User: The target is a TIGR04076 family protein, with this sequence: MKKVKITVMRKACYEDLISKYENPIEHACDVEEGKVYIANGWNRPENFCESAWSTISPFVLALSCGGEDIYDGWMKNKKSAMISCNDGFRPVSFLIEAIDK

The starting nanobody, numbered sequentially along its chain, is: QVQLVESGGGLVQAGGSLRLSCAASGSSFRVIFMGWYRQAPGKQRELVAAIVSNGGEGYADSVKGRFTISRGNAKNTVYLQMNSLSVEDTAVYYCAAYVQTKDPDTGRRSFGMYWGQGTQVTVSS

In silico complex, binder last:
């Protein structure tokens, strides 16, 4: 199976939605843009957010098994996907890429 | 909606073989991958094998070399050939499909995992 690189591309923050609808929370995701994780196809990388993994892991699996062009012309690189975590206030976008090594 | 119909479970002696089958059917869906998961008593459900739409395959280390996932001639059909079975392979085996649907009116895409009912595989020593 191919290794898969997961790159934190963008963190968003919808401050207006947070102030209107969210109660104060002590802990939010603190991952940094540019952080890279390597997945071996089946297992969540060490310290990778479990909530984000629930949304991206089917794409990690597909790419690690040699899948490509998941959405017929979606990605410029056919061996990749762009998926966000499921946080509606502070979504994080991940670039997911199959790599040869 | 997508329905998964699976079969082929049963009782087998250690060292024996079984073949599971699963077909996904429904309207307006595209399979991204199909796979087999298993859950033994007291354990978490684990992914055993998967096959992506372009034919690429993957296996858990615990079954590599013994189990083979393959596509059938019928559309959206997969098999799991299980050889050299041991008591540690005893579990409920679930067929799963990760699919993409597209709303024909809005063009909105969505993804979902669909599951079969599970089939019991029991390996006696």
């Amino acid at each position: 199976m191919k290794k898969v690189k997961i790159t934190v591309m963008r963190k968003a923050c919808y401050e207006d939605l947070i102030s209107k609808y969210e109660n104060p929370i002590e802990h939010a995701c603190d991952v940094e843009e540019g952080k890279v994780y390597i997945a071996n196809g089946w297992n969540r990388p060490e310290n990778f957010c479990e909530s984000a993994w629930s949304t991206i892991s089917p794409f990690v699996l597909a790419l690690s098994c040699g899948g490509e062009d998941i959405y017929d012309g979606w990605m410029k690189n056919k061996k990749s996907a762009m998926i966000s975590c499921n946080d509606g206030f502070r979504p994080v976008s991940f670039l997911i890429e199959a790599i040869d090594k | 909606q997508v329905q998964l119909v699976e079969s082929g479970g049963g009782l087998v002696q250690a060292g024996g073989s079984l073949r599971l089958s699963c077909a996904a059917s429904g309207s307006s869906f595209r399979v991204i991958f199909m796979g087999w998961y298993r859950q033994a008593p007291g354990k978490q459900r684990e992914l055993v094998a998967a096959i992506v739409s372009n034919g690429g395959e993957g296996y858990a280390d615990s079954v590599k070399g013994r189990f083979t996932i393959s596509r059938g001639n019928a559309k959206n059909t997969v098999y799991l050939q299980m050889n050299s079975l041991s008591v540690e392979d005893t579990a409920v085996y679930y067929c799963a499909a990760y699919v993409q649907t597209k709303d024909p009116d809005t063009g909105r895409r969505s993804f979902g995992m669909y599951w079969g009912q599970g089939t019991q595989v029991t390996v006696s020593s």

Expert: All the structures and binding effects discussed here are computed rather than measured.

User: What does G56I do in the binder's CDR2?

Expert: Gly56 only grazes target Cys65. The variant ranks lower than the starting design, which remains the reference for comparison. No reliable pose emerges, so the new contacts are unknown. The loop may need glycine's small size or backbone freedom.

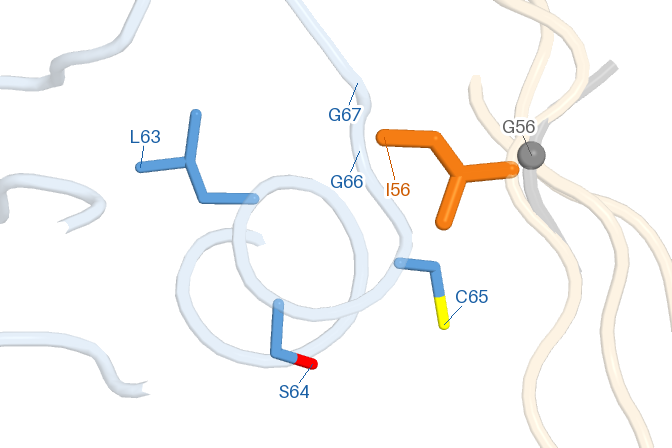
G56I laid onto the earlier pose near target Ser64, Cys65 and Gly66, with the old residue gray, the new one orange and the target blue. These views use one predicted model apiece and draw its polar contacts as dashes; the description keeps to bonds found in a majority of the models.

User: What about N54I+G58M?

Expert: Binder Asn54 hydrogen-bonds to the backbone of target Gly66, and binder Gly58 lightly touches target Met1, Trp42 and Cys65. The pair is predicted to diminish binding and is dropped. Its placement on the target is uncertain. An isoleucine side chain cannot make the hydrogen bond, and methionine may crowd its neighbors, but the two effects cannot be separated.

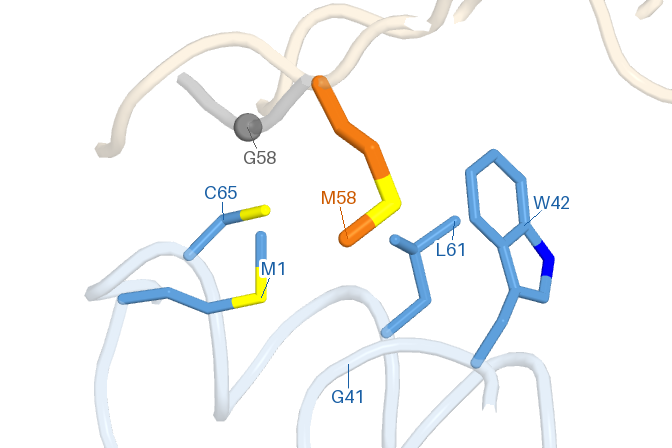
G58M beside target Met1, Trp42, Leu61 and Cys65.

User: How does F111H fare in CDR3?

Expert: Binder Phe111 rests against target Phe59 and Tyr71. The variant ranks about level with the reference, so Phe111 stays. Histidine keeps both contacts and adds a hydrogen bond to Tyr71. That bond may only repay the cost of taking a more polar ring out of water.

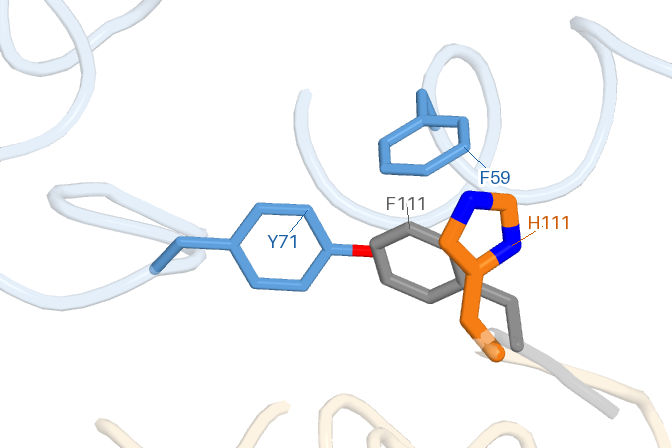
F111H with target Phe59 and Tyr71.

User: And F111V at the same position?

Expert: This removes the ring that meets target Phe59 and Tyr71. Predicted binding is essentially unchanged, and the reference stands. Valine packs against Tyr71 alone, which suggests that neither an aromatic ring nor the contact with Phe59 is essential at this position.

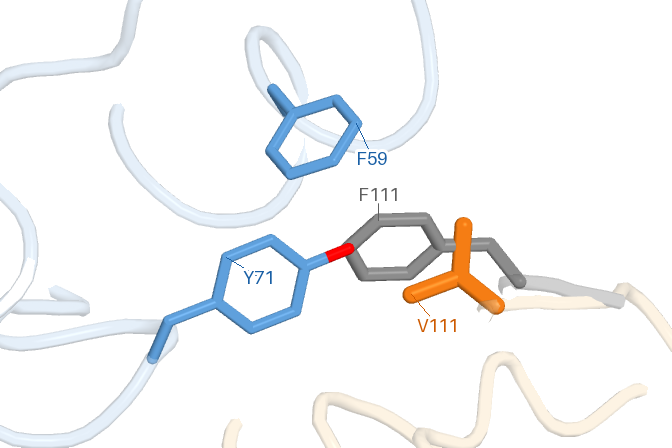
F111V with target Phe59 and Tyr71.

User: What happens with G56A?

Expert: It adds just a methyl group where the binder's glycine brushes target Cys65. The variant is expected to be a weaker binder and is set aside. It has no dependable pose to inspect, but a penalty for so small an addition suggests that the position needs glycine itself.

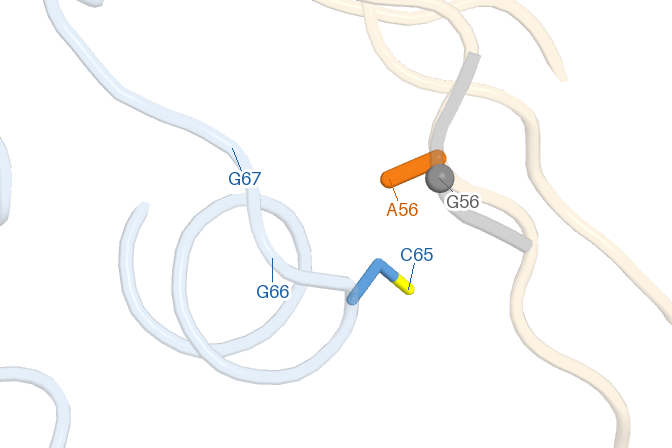
G56A near target Cys65, Gly66 and Gly67.

User: What does Y98N do?

Expert: Tyr98, in CDR3, lies against Pro58 and Phe59 of a target helix. With asparagine, the nanobody is predicted to bind more weakly, so the change is not kept. The complex cannot be modelled with confidence. A short polar side chain is probably a poor substitute for a ring over these two nonpolar residues.

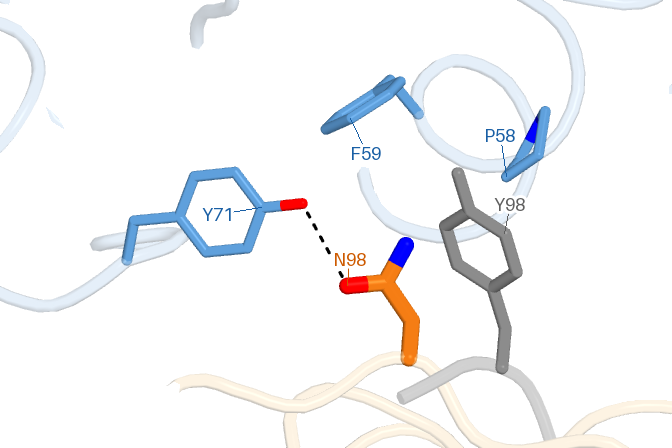
Y98N near target Pro58, Phe59 and Tyr71.

User: How about S110Y?

Expert: Binder Ser110 makes only glancing contact with target Tyr71. The ranking hardly moves, and serine stays. The tyrosine finds no consistent partner on the target, so its extra surface presumably goes unused.

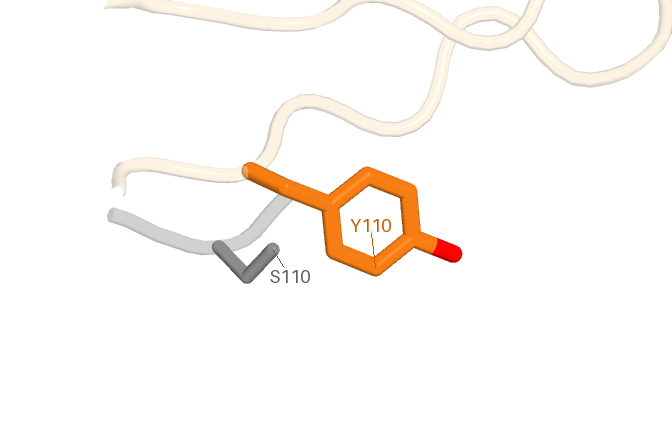
S110Y in the binder, with no target residue close enough to be drawn.

User: In CDR1, what is the effect of F33R?

Expert: Binder Phe33 sits against Pro58 and Leu61 on the target helix. Arginine is predicted to diminish binding, leaving the reference as it is. There is no trustworthy pose, but the likely problem is a charged group on a nonpolar patch that offers nothing to neutralize it.

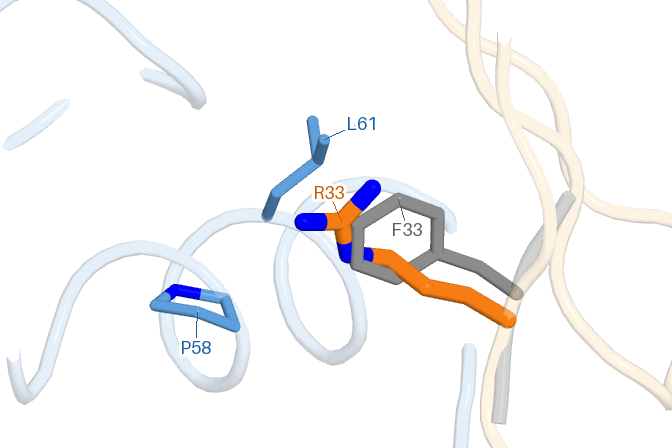
F33R beside target Pro58 and Leu61.

User: And F33W?

Expert: This replaces the same phenylalanine over target Pro58 and Leu61. The variant is predicted to bind more tightly and becomes the reference. Trp33 keeps both contacts, reaches target Ala62 and hydrogen-bonds to the backbone of Pro58. The indole probably suits this site because it covers more of the helix while its NH offers a donor to a backbone carbonyl.

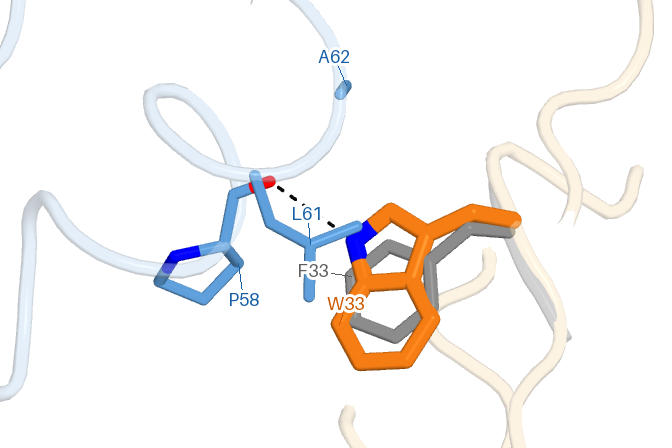
F33W with target Pro58, Leu61 and Ala62.

User: With Trp33 in place, what does G56A do?

Expert: Binder Gly56 still just skims target Cys65. This variant ranks far lower than the new reference, and glycine is retained. Again no reliable pose emerges. Alanine is unfavorable with either ring at binder position 33, so the constraint seems to belong to CDR2, perhaps as a turn that glycine makes most easily.

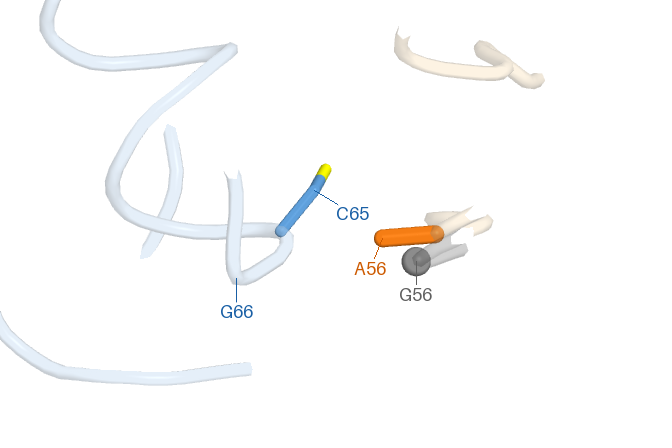
G56A near target Cys65 and Gly66.

User: What about Y98F?

Expert: It removes the hydroxyl from the binder ring that covers target Pro58 and Phe59. The change is predicted to boost binding and joins F33W in the reference. Phe98 touches the same two residues, so the contacts alone do not explain the gain. Taken with Y98N, it suggests that the site prefers a fully nonpolar ring, possibly because the hydroxyl is costly to bury.

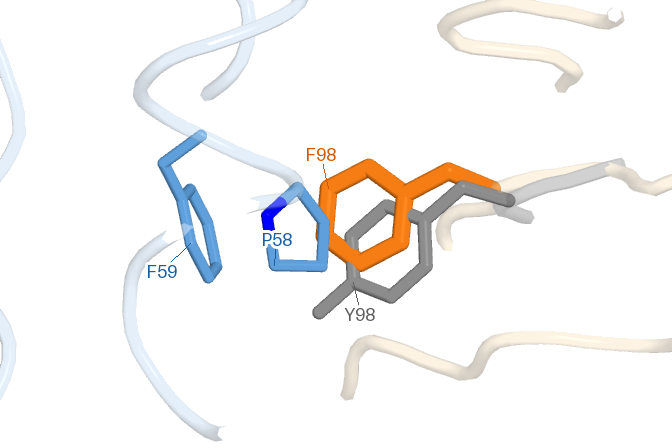
Y98F against target Pro58 and Phe59.

User: How does G58E+R109Y compare?

Expert: In the reference, binder Gly58 grazes target Met1, Trp42 and Cys65, while binder Arg109 grazes target Tyr71 and Asp72. The pair is expected to make a weaker binder and is not carried forward. Glu58 presses against target Met1 and Leu61, Tyr109 brushes target Asp72 and Trp74, and the binder's framework Leu47 loses its packing against Leu61. Glutamate may intrude on that nonpolar contact, or losing a positive charge near Asp72 may matter. Either change could be responsible.

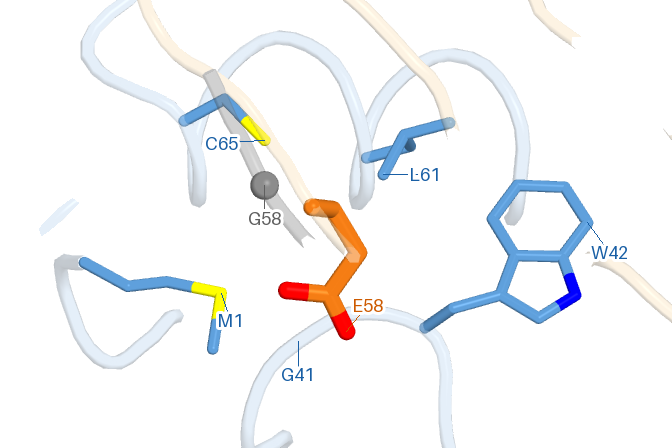
G58E among target Met1, Trp42, Leu61 and Cys65.

User: What does E57Y do?

Expert: Binder Glu57 has marginal contact with target Met1 and Cys65. Predicted binding stays about the same, as does the reference. Tyrosine touches those residues just as lightly, so the ring appears to find no additional surface to cover.

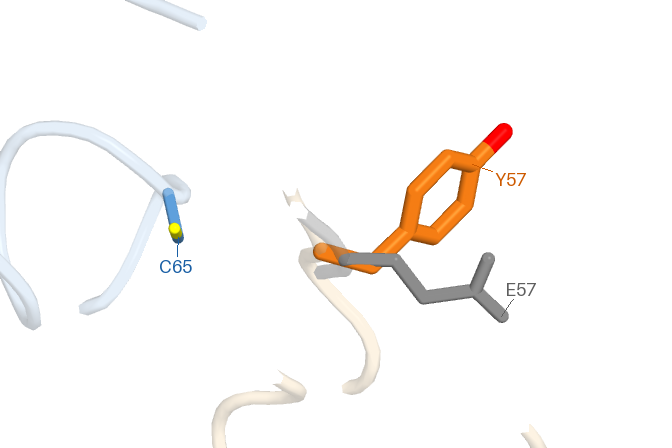
E57Y near target Cys65.

User: And Y59T, nearby?

Expert: The binder's Tyr59 only just reaches target Met1 and Trp42. The variant ranks alongside the reference and is not adopted. Threonine keeps the same faint contacts, suggesting that the large ring contributes little to the interface.

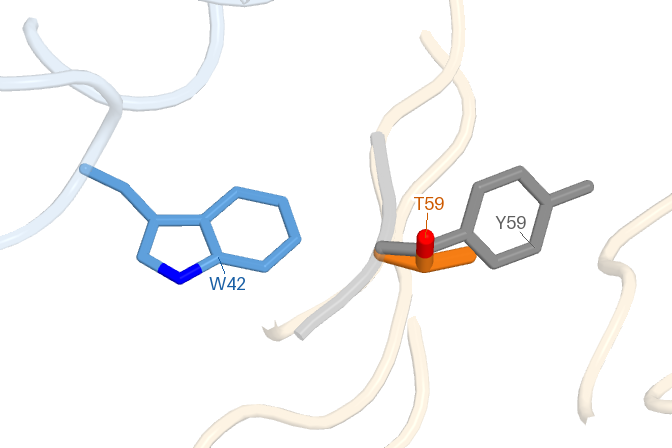
Y59T near target Trp42.

User: What happens with G56N?

Expert: A polar side chain replaces the binder glycine that brushes target Cys65. The nanobody is predicted to bind more weakly, so Gly56 stays. Asn56 hydrogen-bonds to the backbone of Cys65, and binder Arg109 gains a hydrogen bond to the backbone of target Asp72. These added bonds do not explain the decline. As with isoleucine and alanine, giving up glycine may strain the loop, here by more than the new bonds repay.

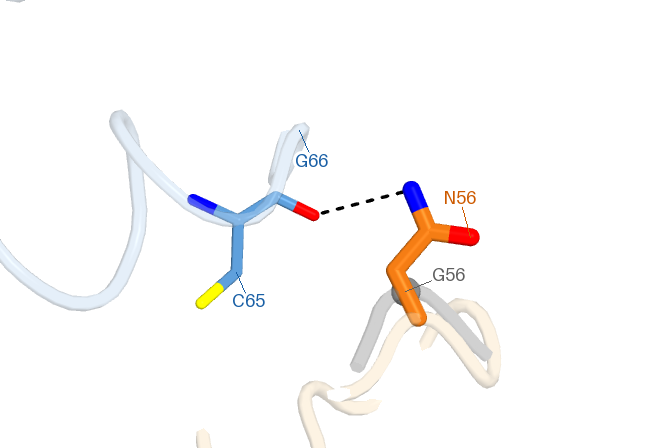
G56N beside target Cys65 and Gly66.

User: How does Y59A fare?

Expert: This trims binder Tyr59, with its light touch on target Met1 and Trp42, to a methyl group. There is no appreciable shift in predicted binding, and the reference keeps tyrosine. Alanine grazes the same two residues. Together with Y59T, this implies that side-chain size matters little here.

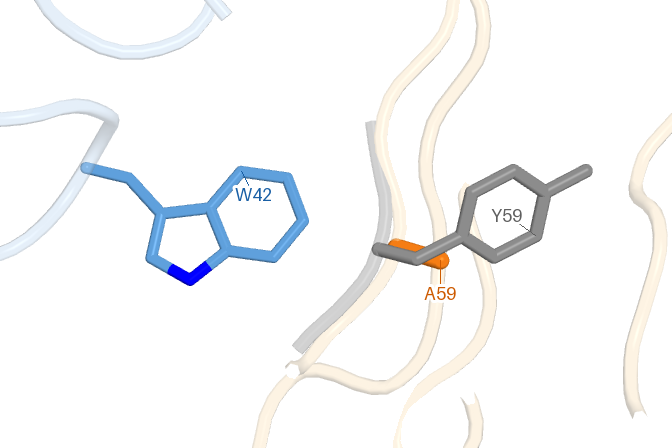
Y59A near target Trp42.

User: What about E57A+Q100L?

Expert: Binder Glu57 skims target Met1 and Cys65, and binder Gln100 skims target Ile70, Tyr71 and Asp72. The variant ranks higher, and both changes enter the reference. Ala57 and Leu100 keep those light contacts. Elsewhere, binder Arg30 gains a hydrogen bond to the backbone of target Asp69, and binder Met113 now packs against target Pro58. The two less polar residues may help indirectly by letting the loops settle differently, but neither appears alone, so the credit belongs to the pair.

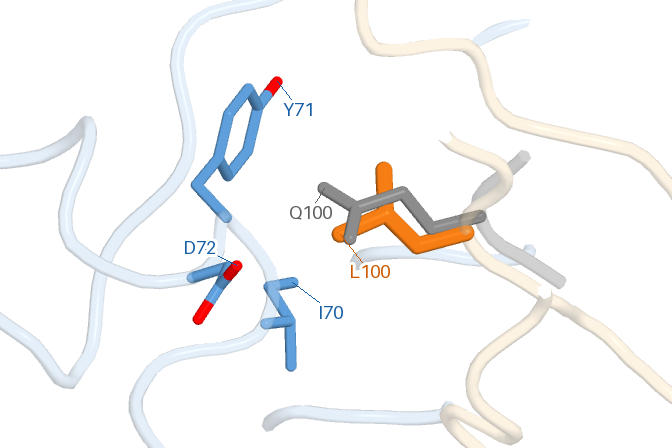
Q100L beside target Ile70, Tyr71 and Asp72.

User: What is the effect of V52I+Y59G?

Expert: Binder Val52 nestles against target Ala62, Cys65 and Gly67, while binder Tyr59 brushes target Met1 and Trp42. Together the changes are predicted to diminish binding, and neither is kept. Ile52 adds contact with target Gly66, and Gly59 grazes only Trp42. Binder Arg30 gains a hydrogen bond to the backbone of target Ile70, but binder Asn54 loses its bond to Gly66. The larger isoleucine may displace Asn54, although the new glycine could also loosen CDR2.

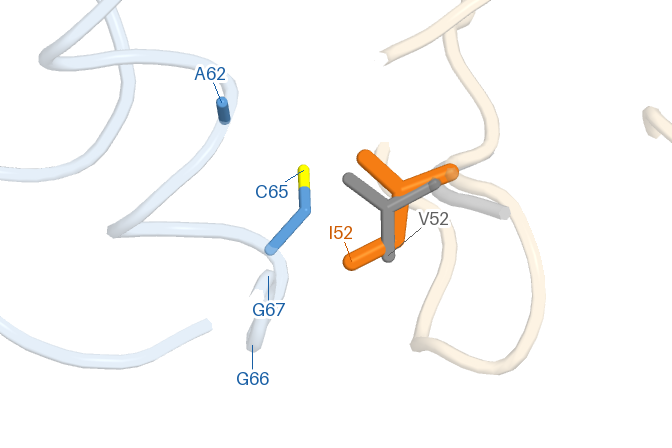
V52I with target Ala62, Cys65, Gly66 and Gly67.

User: And W33Y+V52I?

Expert: Binder Trp33 covers target Pro58, Leu61 and Ala62 and bonds to the Pro58 backbone, while binder Val52 meets target Ala62, Cys65 and Gly67. This variant is expected to be a weaker binder, so the reference holds. Both new residues keep the packing partners, but Tyr33 lacks the hydrogen bond. Binder Gly56 gains a backbone-to-backbone bond with target Cys65, and binder Asn54 again loses its bond to target Gly66. That loss in both Ile52 variants hints at crowding, though neither isolates V52I.

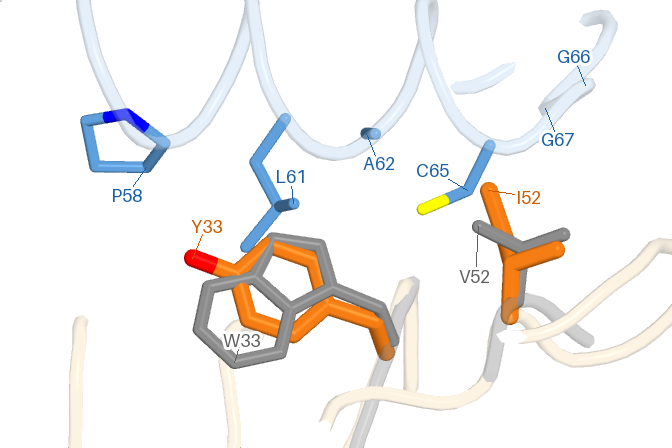
W33Y+V52I with target Pro58, Leu61, Ala62, Cys65, Gly66 and Gly67.

User: Which design ranks highest overall?

Expert: The one carrying F33W+E57A+Y98F+Q100L. It ranks far higher than the start, and its interface is predicted with moderate confidence. Its sequence is: QVQLVESGGGLVQAGGSLRLSCAASGSSFRVIWMGWYRQAPGKQRELVAAIVSNGGAGYADSVKGRFTISRGNAKNTVYLQMNSLSVEDTAVYYCAAFVLTKDPDTGRRSFGMYWGQGTQVTVSS

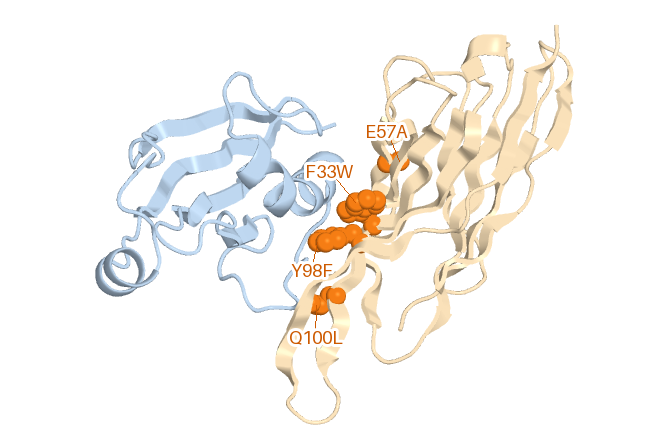
The whole final complex, with the target pale blue, the binder pale orange and the side chains that differ from the start as orange spheres.

User: What does this target want from a binder?

Expert: The predictions favor nonpolar cover for the target helix at Pro58, Phe59, Leu61 and Ala62. The clearest preferences are tryptophan at binder position 33, which combines broad packing with a backbone hydrogen bond, and phenylalanine at 98. Binder Leu47, Ala50, Val52 and Met113 complete that surface. Along the adjoining target loop, binder Asn54 and Arg30 bond to the backbone of Gly66 and Asp69, respectively, while binder Ile32 meets target Ile70 and binder Phe111 meets target Phe59, Ile70 and Tyr71.

Within the binder, the predictions also favor glycine at 56, and Ala57 with Leu100 as a pair. Positions 59, 110 and 111 tolerate the single changes examined without benefiting from them. The changes to avoid are arginine at 33, asparagine at 98 and added side chains at 56, even one that makes a new hydrogen bond. Keeping Val52, Asn54, Gly58 and Arg109 also looks preferable, though that evidence comes only from paired changes.